Designing a helical minibinder against a Streptomyces HINT domain protein

The target, from a Streptomyces polymorphic toxin-type HINT domain-containing protein: MRTRPCKCFLAGTDVLMADGKTTKNIEDVELGDKVLATDPKPGETSPHEVTRLIRTEGDKNFNELSIAAPNGIEHLTATHEHPFWAPSEHDWVPAGDLKPGMTLRTDDGSTVIVTRNRAFTKQTRTYNLTIDKLHTYYVLAGSTPVLVHNSGDDARFRYLDRPGFSN

The starting binder, 86 residues long: QKNRNEELMDAIEDVLAKLAKLQKKLRKYNPELAERFLARIVKLLMRFAENPGDAERVLRELQRIKREMKRELRRLRRRRRRSSSQ

This is the structural model for those sequences.
Amino acid sequence: MRTRPCKCFLAGTDVLMADGKTTKNIEDVELGDKVLATDPKPGETSPHEVTRLIRTEGDKNFNELSIAAPNGIEHLTATHEHPFWAPSEHDWVPAGDLKPGMTLRTDDGSTVIVTRNRAFTKQTRTYNLTIDKLHTYYVLAGSTPVLVHNSGDDARFRYLDRPGFSN
Amino acid sequence: QKNRNEELMDAIEDVLAKLAKLQKKLRKYNPELAERFLARIVKLLMRFAENPGDAERVLRELQRIKREMKRELRRLRRRRRRSSSQ
């Protein structure tokens, strides 16, 4: 048995909706819903449509990220391959490569600091979304939305090699 | 039971959460200053990640940064440009 790479989140992960205020659990997001998305270069934020719902089964490598945010230490679990926008690196960084001291972008353009990264393996259903045009959205670590990319498989970011994503 | 290194890492995280709160407050008054403090914190943590045997020094430096940020925030609140910039 081998783990299957995916860019995914656990059930119960909250997604920031287009109004920048309300959230839905990722498993409850519907086609046609609009979410808040940011193009990290130049930092423009706008609503974009969910065009695909992705559900993945099997064994996966996860990273539980701890971040230092204004409300305290907050947590978010993602698969190893899931890219986060890291302003300190000026690039997308997979969850498995996030190290203490790296920063993540929040929805208001501020940053939070990664403090710990705990790796583990689990067999479970996970979720992702395809977002039109920008291919980004926000997921919550506790109460703090952080910017993620929704591009596909990882042959060193094979999905990320498609036109429109090349960081 | 936690050993000394784990206790130091917990203390570092605690200070970082407080620094995150202070950084957000400073951005309200002086975004450039807030970014300079953030850059110092990030650089310190990245050096620590490369050489993790110096957690006590890292904690002391973060606590120094915290004191500096509090001082600057207090100064900015007292000296808020008395509407001359409004």

The binder lays two helices on the target. Helix 1 runs from the target's strand residues Thr115 and Arg116, past Ile73 and the loop from Ala69 to Gly72, to Ser110. Helix 2 rests on the target's Ile113, Gly101 and Met102. All structures and binding effects described here are computed, and none is measured. Each variant is made from the best design so far, called the template, and compared with it. Substitutions are always in the binder.

Glu13→Asp is paired with Arg27→Asn, both in helix 1. Glu13 packs against the target's Ile73, Thr115 and Arg116, hydrogen bonds to Thr115 and forms a salt bridge with Arg116, while Arg27 lies against Ser110. Of the two designs, the template is predicted to bind far better. The variant has no reliable docked structure. Aspartate keeps the charge but may be too short to reach the same partners, although the change at 27 could also be responsible.

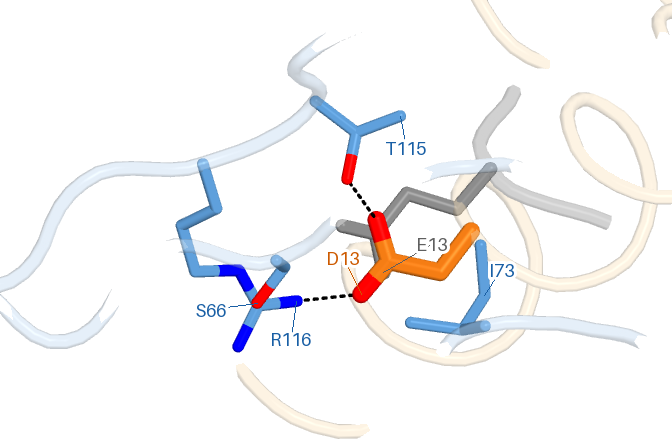
Glu13→Asp near the target's Ile73, Thr115 and Arg116, with the old side chain gray, the new one orange and target residues blue. Dashes in these pictures mark polar contacts in a single prediction; only those that persist from model to model count as bonds in the text.

Ala20→Ser in helix 1 comes with Val42→Ile in helix 2. Ala20 sits against the target's Ala69 and Pro70, and Val42 only grazes Ser88, Gly101 and Thr103. Predicted affinity is far lower than the template's, and the binder cannot be placed with confidence. A hydroxyl may be unwelcome against the nonpolar loop, or isoleucine may crowd helix 2.

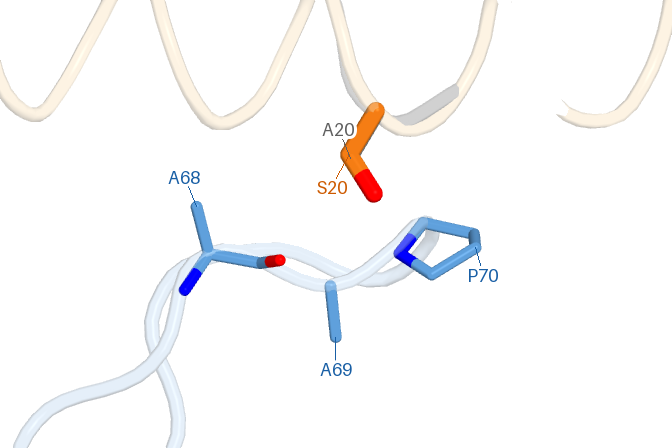
Ala20→Ser, overlaid on the template's pose, with the target's Ala68, Ala69 and Pro70.

Glu13→Gln is combined with Ala17→Trp. Glu13 holds the target's Thr115 and Arg116, and Ala17, a helical turn away, rests on Gly72. The model expects binding to fall sharply and finds no dependable arrangement for the complex. Glutamine cannot form a salt bridge, and tryptophan may be too large to fit against the loop.

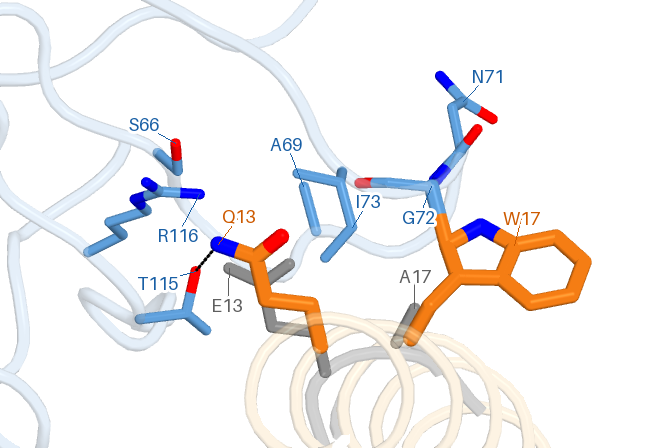
Glu13→Gln and Ala17→Trp with the target's Gly72, Ile73, Thr115 and Arg116.

Asp10→Glu lengthens a helix 1 side chain that forms a salt bridge with the target's Arg116. The predicted outcome is a loss of affinity. Glu10 makes no lasting contact with the target. The binder's Ala20 also leaves Pro70 and its Met46 leaves Met102, though its Lys24 gains a salt bridge with Asp108. Charge alone appears insufficient here, since the longer acid no longer pairs with Arg116.

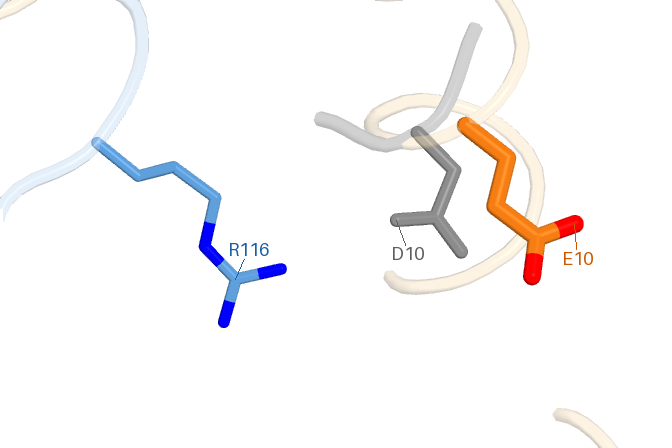
Asp10→Glu beside the target's Arg116.

Ala17→Val enlarges the helix 1 residue that rests on the target's Gly72. Of the two designs, the variant is predicted to bind far better, and it becomes the template. Val17 packs on Ile73 as well as Gly72. The binder's Ile41 now meets Ile113, while its Met46 slips off Met102. Valine's extra methyl groups probably fill a small hydrophobic space that alanine leaves open.

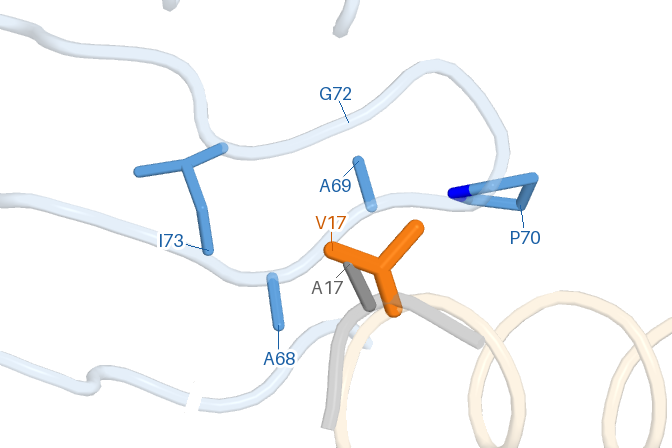
Ala17→Val with the target's Ala68, Gly72 and Ile73.

Glu13→Leu is paired with Val17→Ala. Glu13 makes polar bonds to the target's Thr115 and Arg116, and Val17 covers Gly72 and Ile73. Computed affinity is far below the template's, with no trustworthy pose. Going back to alanine presumably gives up the earlier gain, and leucine can form neither the hydrogen bond nor the salt bridge.

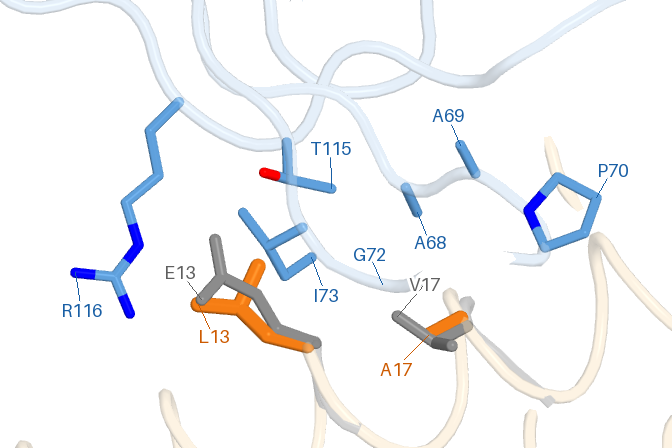
Val17→Ala and Glu13→Leu, overlaid on the template's pose, with the target's Gly72, Ile73, Thr115 and Arg116.

Asp10→Gln puts a neutral amide in place of the acid paired with the target's Arg116. The model expects binding to hold about steady, and the template stays. Gln10 only brushes Arg116, but the binder's Glu6 takes over the salt bridge. That replacement, not seen with Glu10, may explain why this change is tolerated.

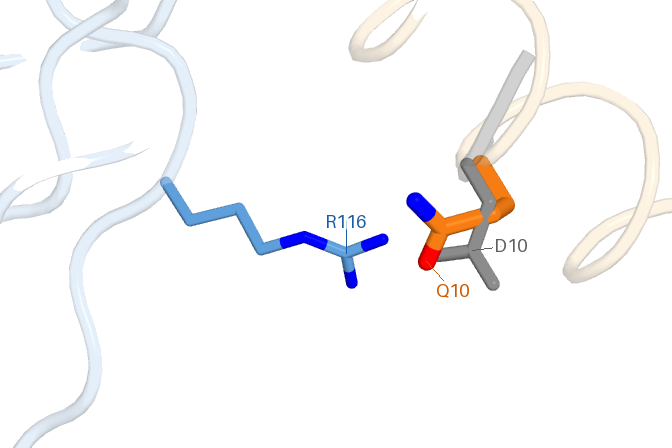
Asp10→Gln next to the target's Arg116.

Leu16→Phe and Val17→His alter neighbors in helix 1. Leu16 lightly touches the target's Ala68, Ile113 and Thr115, and Val17 packs on Gly72 and Ile73. The predicted outcome is a large loss of affinity, with the binder's position left uncertain. Either ring could crowd the interface, and histidine also brings polarity to a hydrophobic contact.

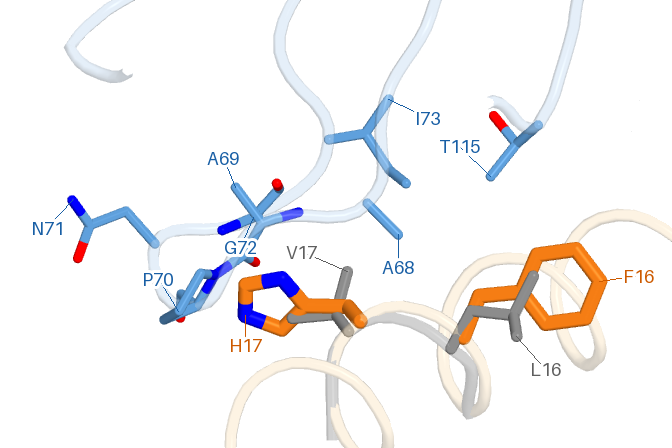
Val17→His and Leu16→Phe, overlaid on the template's pose, with the target's Ala68, Gly72, Ile73 and Thr115.

Val17→Ile comes with Arg27→Gln. Val17 sits on the target's Gly72 and Ile73, and Arg27 on Ser110. Of the two designs, the template is by far the better predicted binder. Ile17 keeps valine's partners, but Gln27 only skims Gly109 and Ser110. The binder's Glu13 loses its salt bridge with Arg116, while its Lys24 gains one with Asp108. The larger isoleucine may nudge the helix, or the lost arginine may matter; the pair does not distinguish these.

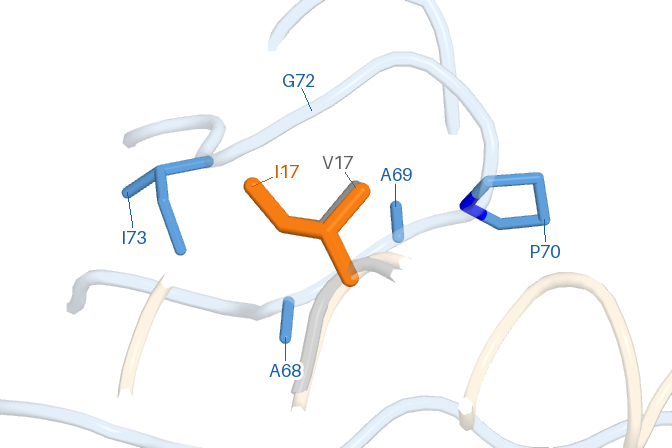
Val17→Ile with the target's Ala68, Gly72 and Ile73.

Leu16→Phe is now made alone, at the position in light contact with the target's Ala68, Ile113 and Thr115. Predicted affinity is far lower than the template's, and no convincing complex forms. This substitution is therefore damaging by itself in the model. Leucine's light contact apparently does not mean there is room for a rigid ring.

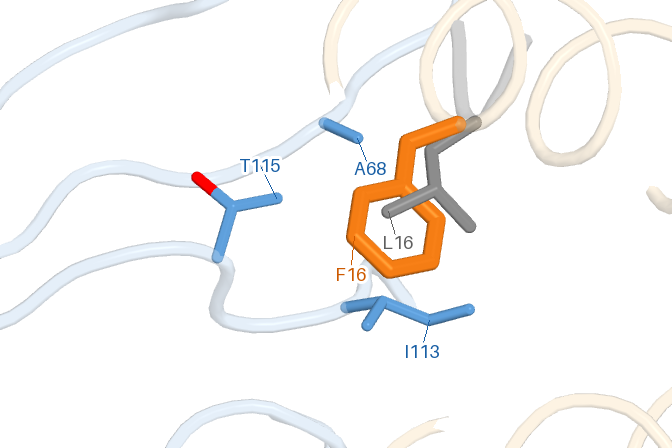
Leu16→Phe, overlaid on the template's pose, with the target's Ala68, Ile113 and Thr115.

Glu13→Val is combined with Val42→Leu. Glu13 bonds to the target's Thr115 and Arg116, while Val42 lies just within reach of Ser88, Gly101 and Thr103. The model expects binding to drop steeply and cannot settle on a pose. Loss of the glutamate's polar bonds is a plausible cause, though added bulk at 42 may contribute.

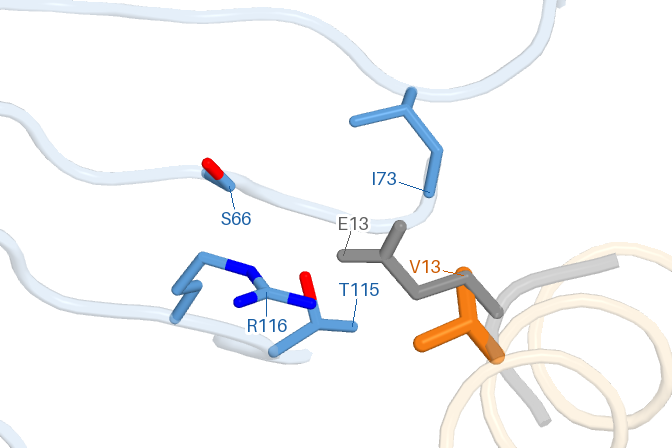
Glu13→Val with the target's Ile73, Thr115 and Arg116.

Met46→Thr shortens a helix 2 residue that packs on the target's Gly101. The predicted outcome is essentially no change in affinity, so the template is kept. Thr46 makes only a glancing contact with Gly101, which suggests that methionine's packing there contributes little.

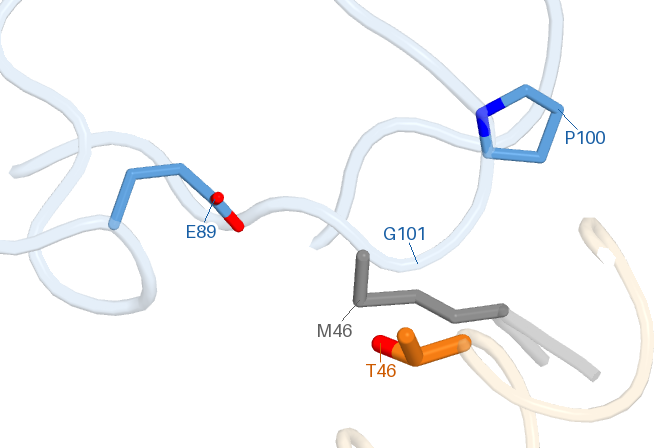
Met46→Thr near the target's Glu89, Pro100 and Gly101.

Leu16→Ala is paired with Ile41→Leu. Leu16 grazes the target's Ala68, Ile113 and Thr115, and Ile41 in helix 2 packs on Ile113. Of the two designs, the template is predicted to bind better. Ala16 no longer reaches Ile113, while Leu41 stays on it. The binder's Met9, Met46 and Ala49 gain contacts with Arg116, Met102 and Pro100, respectively. The contacts do not readily explain the decline, though alanine may leave a cavity.

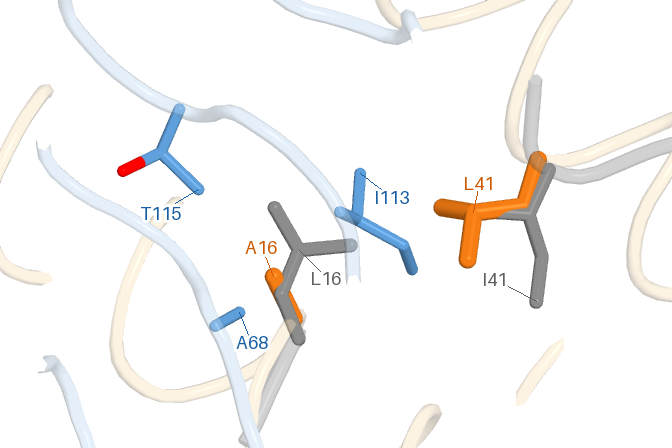
Leu16→Ala and Ile41→Leu with the target's Ala68, Ile113 and Thr115.

Leu16→Pro comes with Val17→Gln. Leu16 lies near the target's Ala68, Ile113 and Thr115, and Val17 covers Gly72 and Ile73. Computed affinity is far lower than the template's, and the docking is unreliable. Proline lacks the backbone NH needed within a helix and probably distorts helix 1, while glutamine puts a polar group against Ile73.

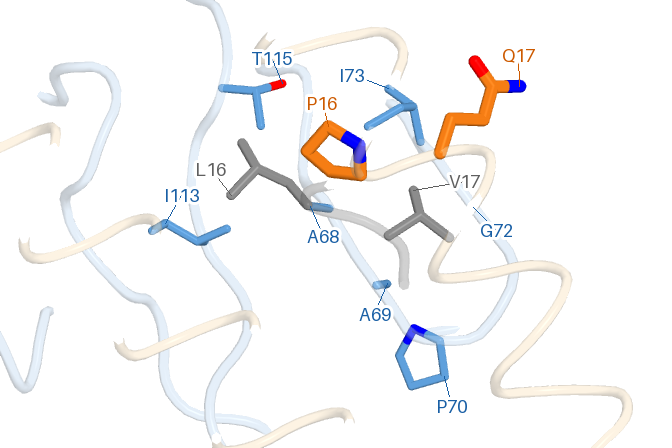
Val17→Gln and Leu16→Pro with the target's Ala68, Gly72, Ile73 and Ile113.

Met9→Leu is combined with Leu16→Phe. Met9 in helix 1 just reaches the target's Arg116, and Leu16 brushes Ala68, Ile113 and Thr115. The model expects binding to fall sharply, with no well-defined complex. Phe16 alone has the same effect, so this says little about Leu9 except that it offers no rescue.

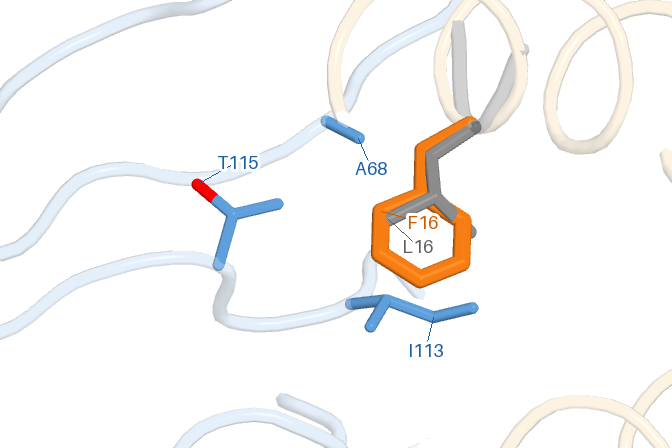
Leu16→Phe, overlaid on the template's pose, beside the target's Ala68, Ile113 and Thr115.

Lys21→Arg in helix 1 is paired with Leu45→Met in helix 2. Lys21 lies against the target's Pro70, and Leu45 against Gly101 and Ile113. The predicted outcome is a gain of affinity, and the variant becomes the template with both substitutions. Arg21 keeps the packing and adds a hydrogen bond to the backbone of Pro70, while Met45 retains Gly101 but leaves Ile113. The binder's Met9, Met46 and Ala49 pick up Arg116, Met102 and Pro100, as they also do in the less favorable Leu16→Ala, Ile41→Leu variant. The new hydrogen bond is thus a likelier explanation, though neither substitution is tested alone.

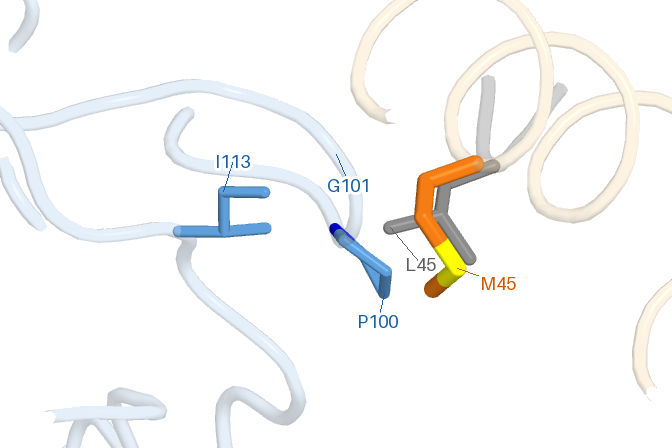
Leu45→Met with the target's Pro100, Gly101 and Ile113.

Ala34→Tyr and Met46→Lys both lie in helix 2. Ala34 has no stable contact with the target, and Met46 packs on Gly101 and Met102. Of the two designs, the variant is predicted to bind better, and both substitutions pass into the template. Tyr34 hydrogen bonds to the backbone of Thr111, and Lys46 forms a salt bridge with Glu89 while staying on Gly101. The binder's Arg27 gains a hydrogen bond to the backbone of Asp108, and its Val17 loses a contact with Ala68. Both new side chains reach polar partners that the old ones could not, so either or both may account for the gain.

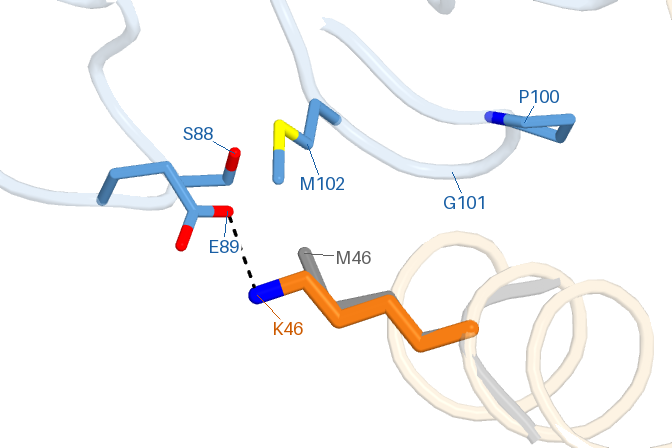
Met46→Lys with the target's Glu89, Gly101 and Met102.

Lys24→Ala in helix 1 comes with Leu38→Val in helix 2. Lys24 rests on the target's Pro70, and Leu38 on Thr111 and Ile113. Predicted affinity is similar to the template's, which is retained. Ala24 loses touch with the target and Val38 only grazes Thr111, while the binder's Tyr34 gains a further hydrogen bond to Thr111. The lost packing may be minor, or that bond may offset it.

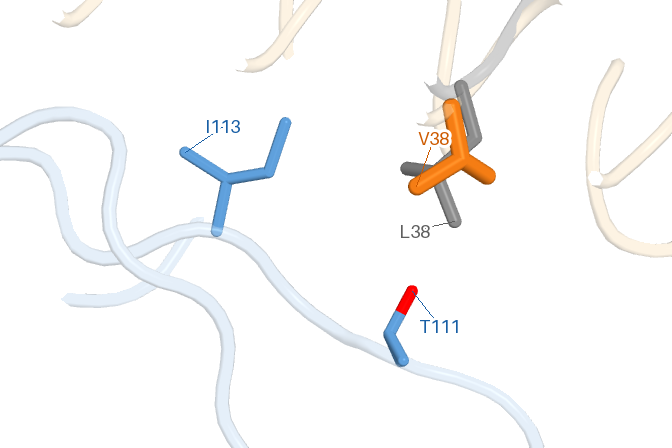
Leu38→Val with the target's Thr111 and Ile113.

The best design overall carries Ala17→Val, Lys21→Arg, Ala34→Tyr, Leu45→Met and Met46→Lys. It is predicted to bind far better than the starting design, with a confidently modelled interface.

Its sequence: QKNRNEELMDAIEDVLVKLARLQKKLRKYNPELYERFLARIVKLMKRFAENPGDAERVLRELQRIKREMKRELRRLRRRRRRSSSQ

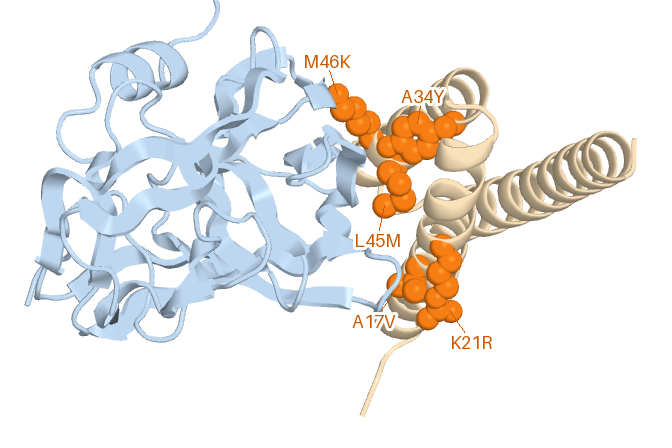
The whole final complex, with the target pale blue, the binder pale orange and side chains that differ from the start as orange spheres.

The predictions favor a binder whose helix 1 fits closely between the target's Arg116 and Pro70. The clearest preference is for valine at binder position 17, a compact hydrophobic side chain against Gly72 and Ile73. Variants with larger or polar residues there all fare far worse, though each has a second substitution. Glutamate is favored at 13, where it bonds to Thr115 and Arg116, with the same caveat about paired changes. Arg116 also appears to want another acid nearby, supplied by Asp10 or, in its absence, Glu6. Leucine at 16, alanine at 20 and valine at 42 are best left in place.

Around this center, the predictions favor long side chains that reach polar groups on the target: Arg21 to the Pro70 backbone, Arg27 to Asp108, Tyr34 to the Thr111 backbone and Lys46 to Glu89. These residues are assessed only in pairs of substitutions, so their individual value is uncertain. The binder's Ile41 and Leu38 give hydrophobic cover to the target's Ile113, although positions 38 and 24 tolerate being shortened together. The changes to avoid are phenylalanine at 16, glutamate at 10 and, less certainly, proline within helix 1, bulky or polar groups at 17, and any replacement of Glu13.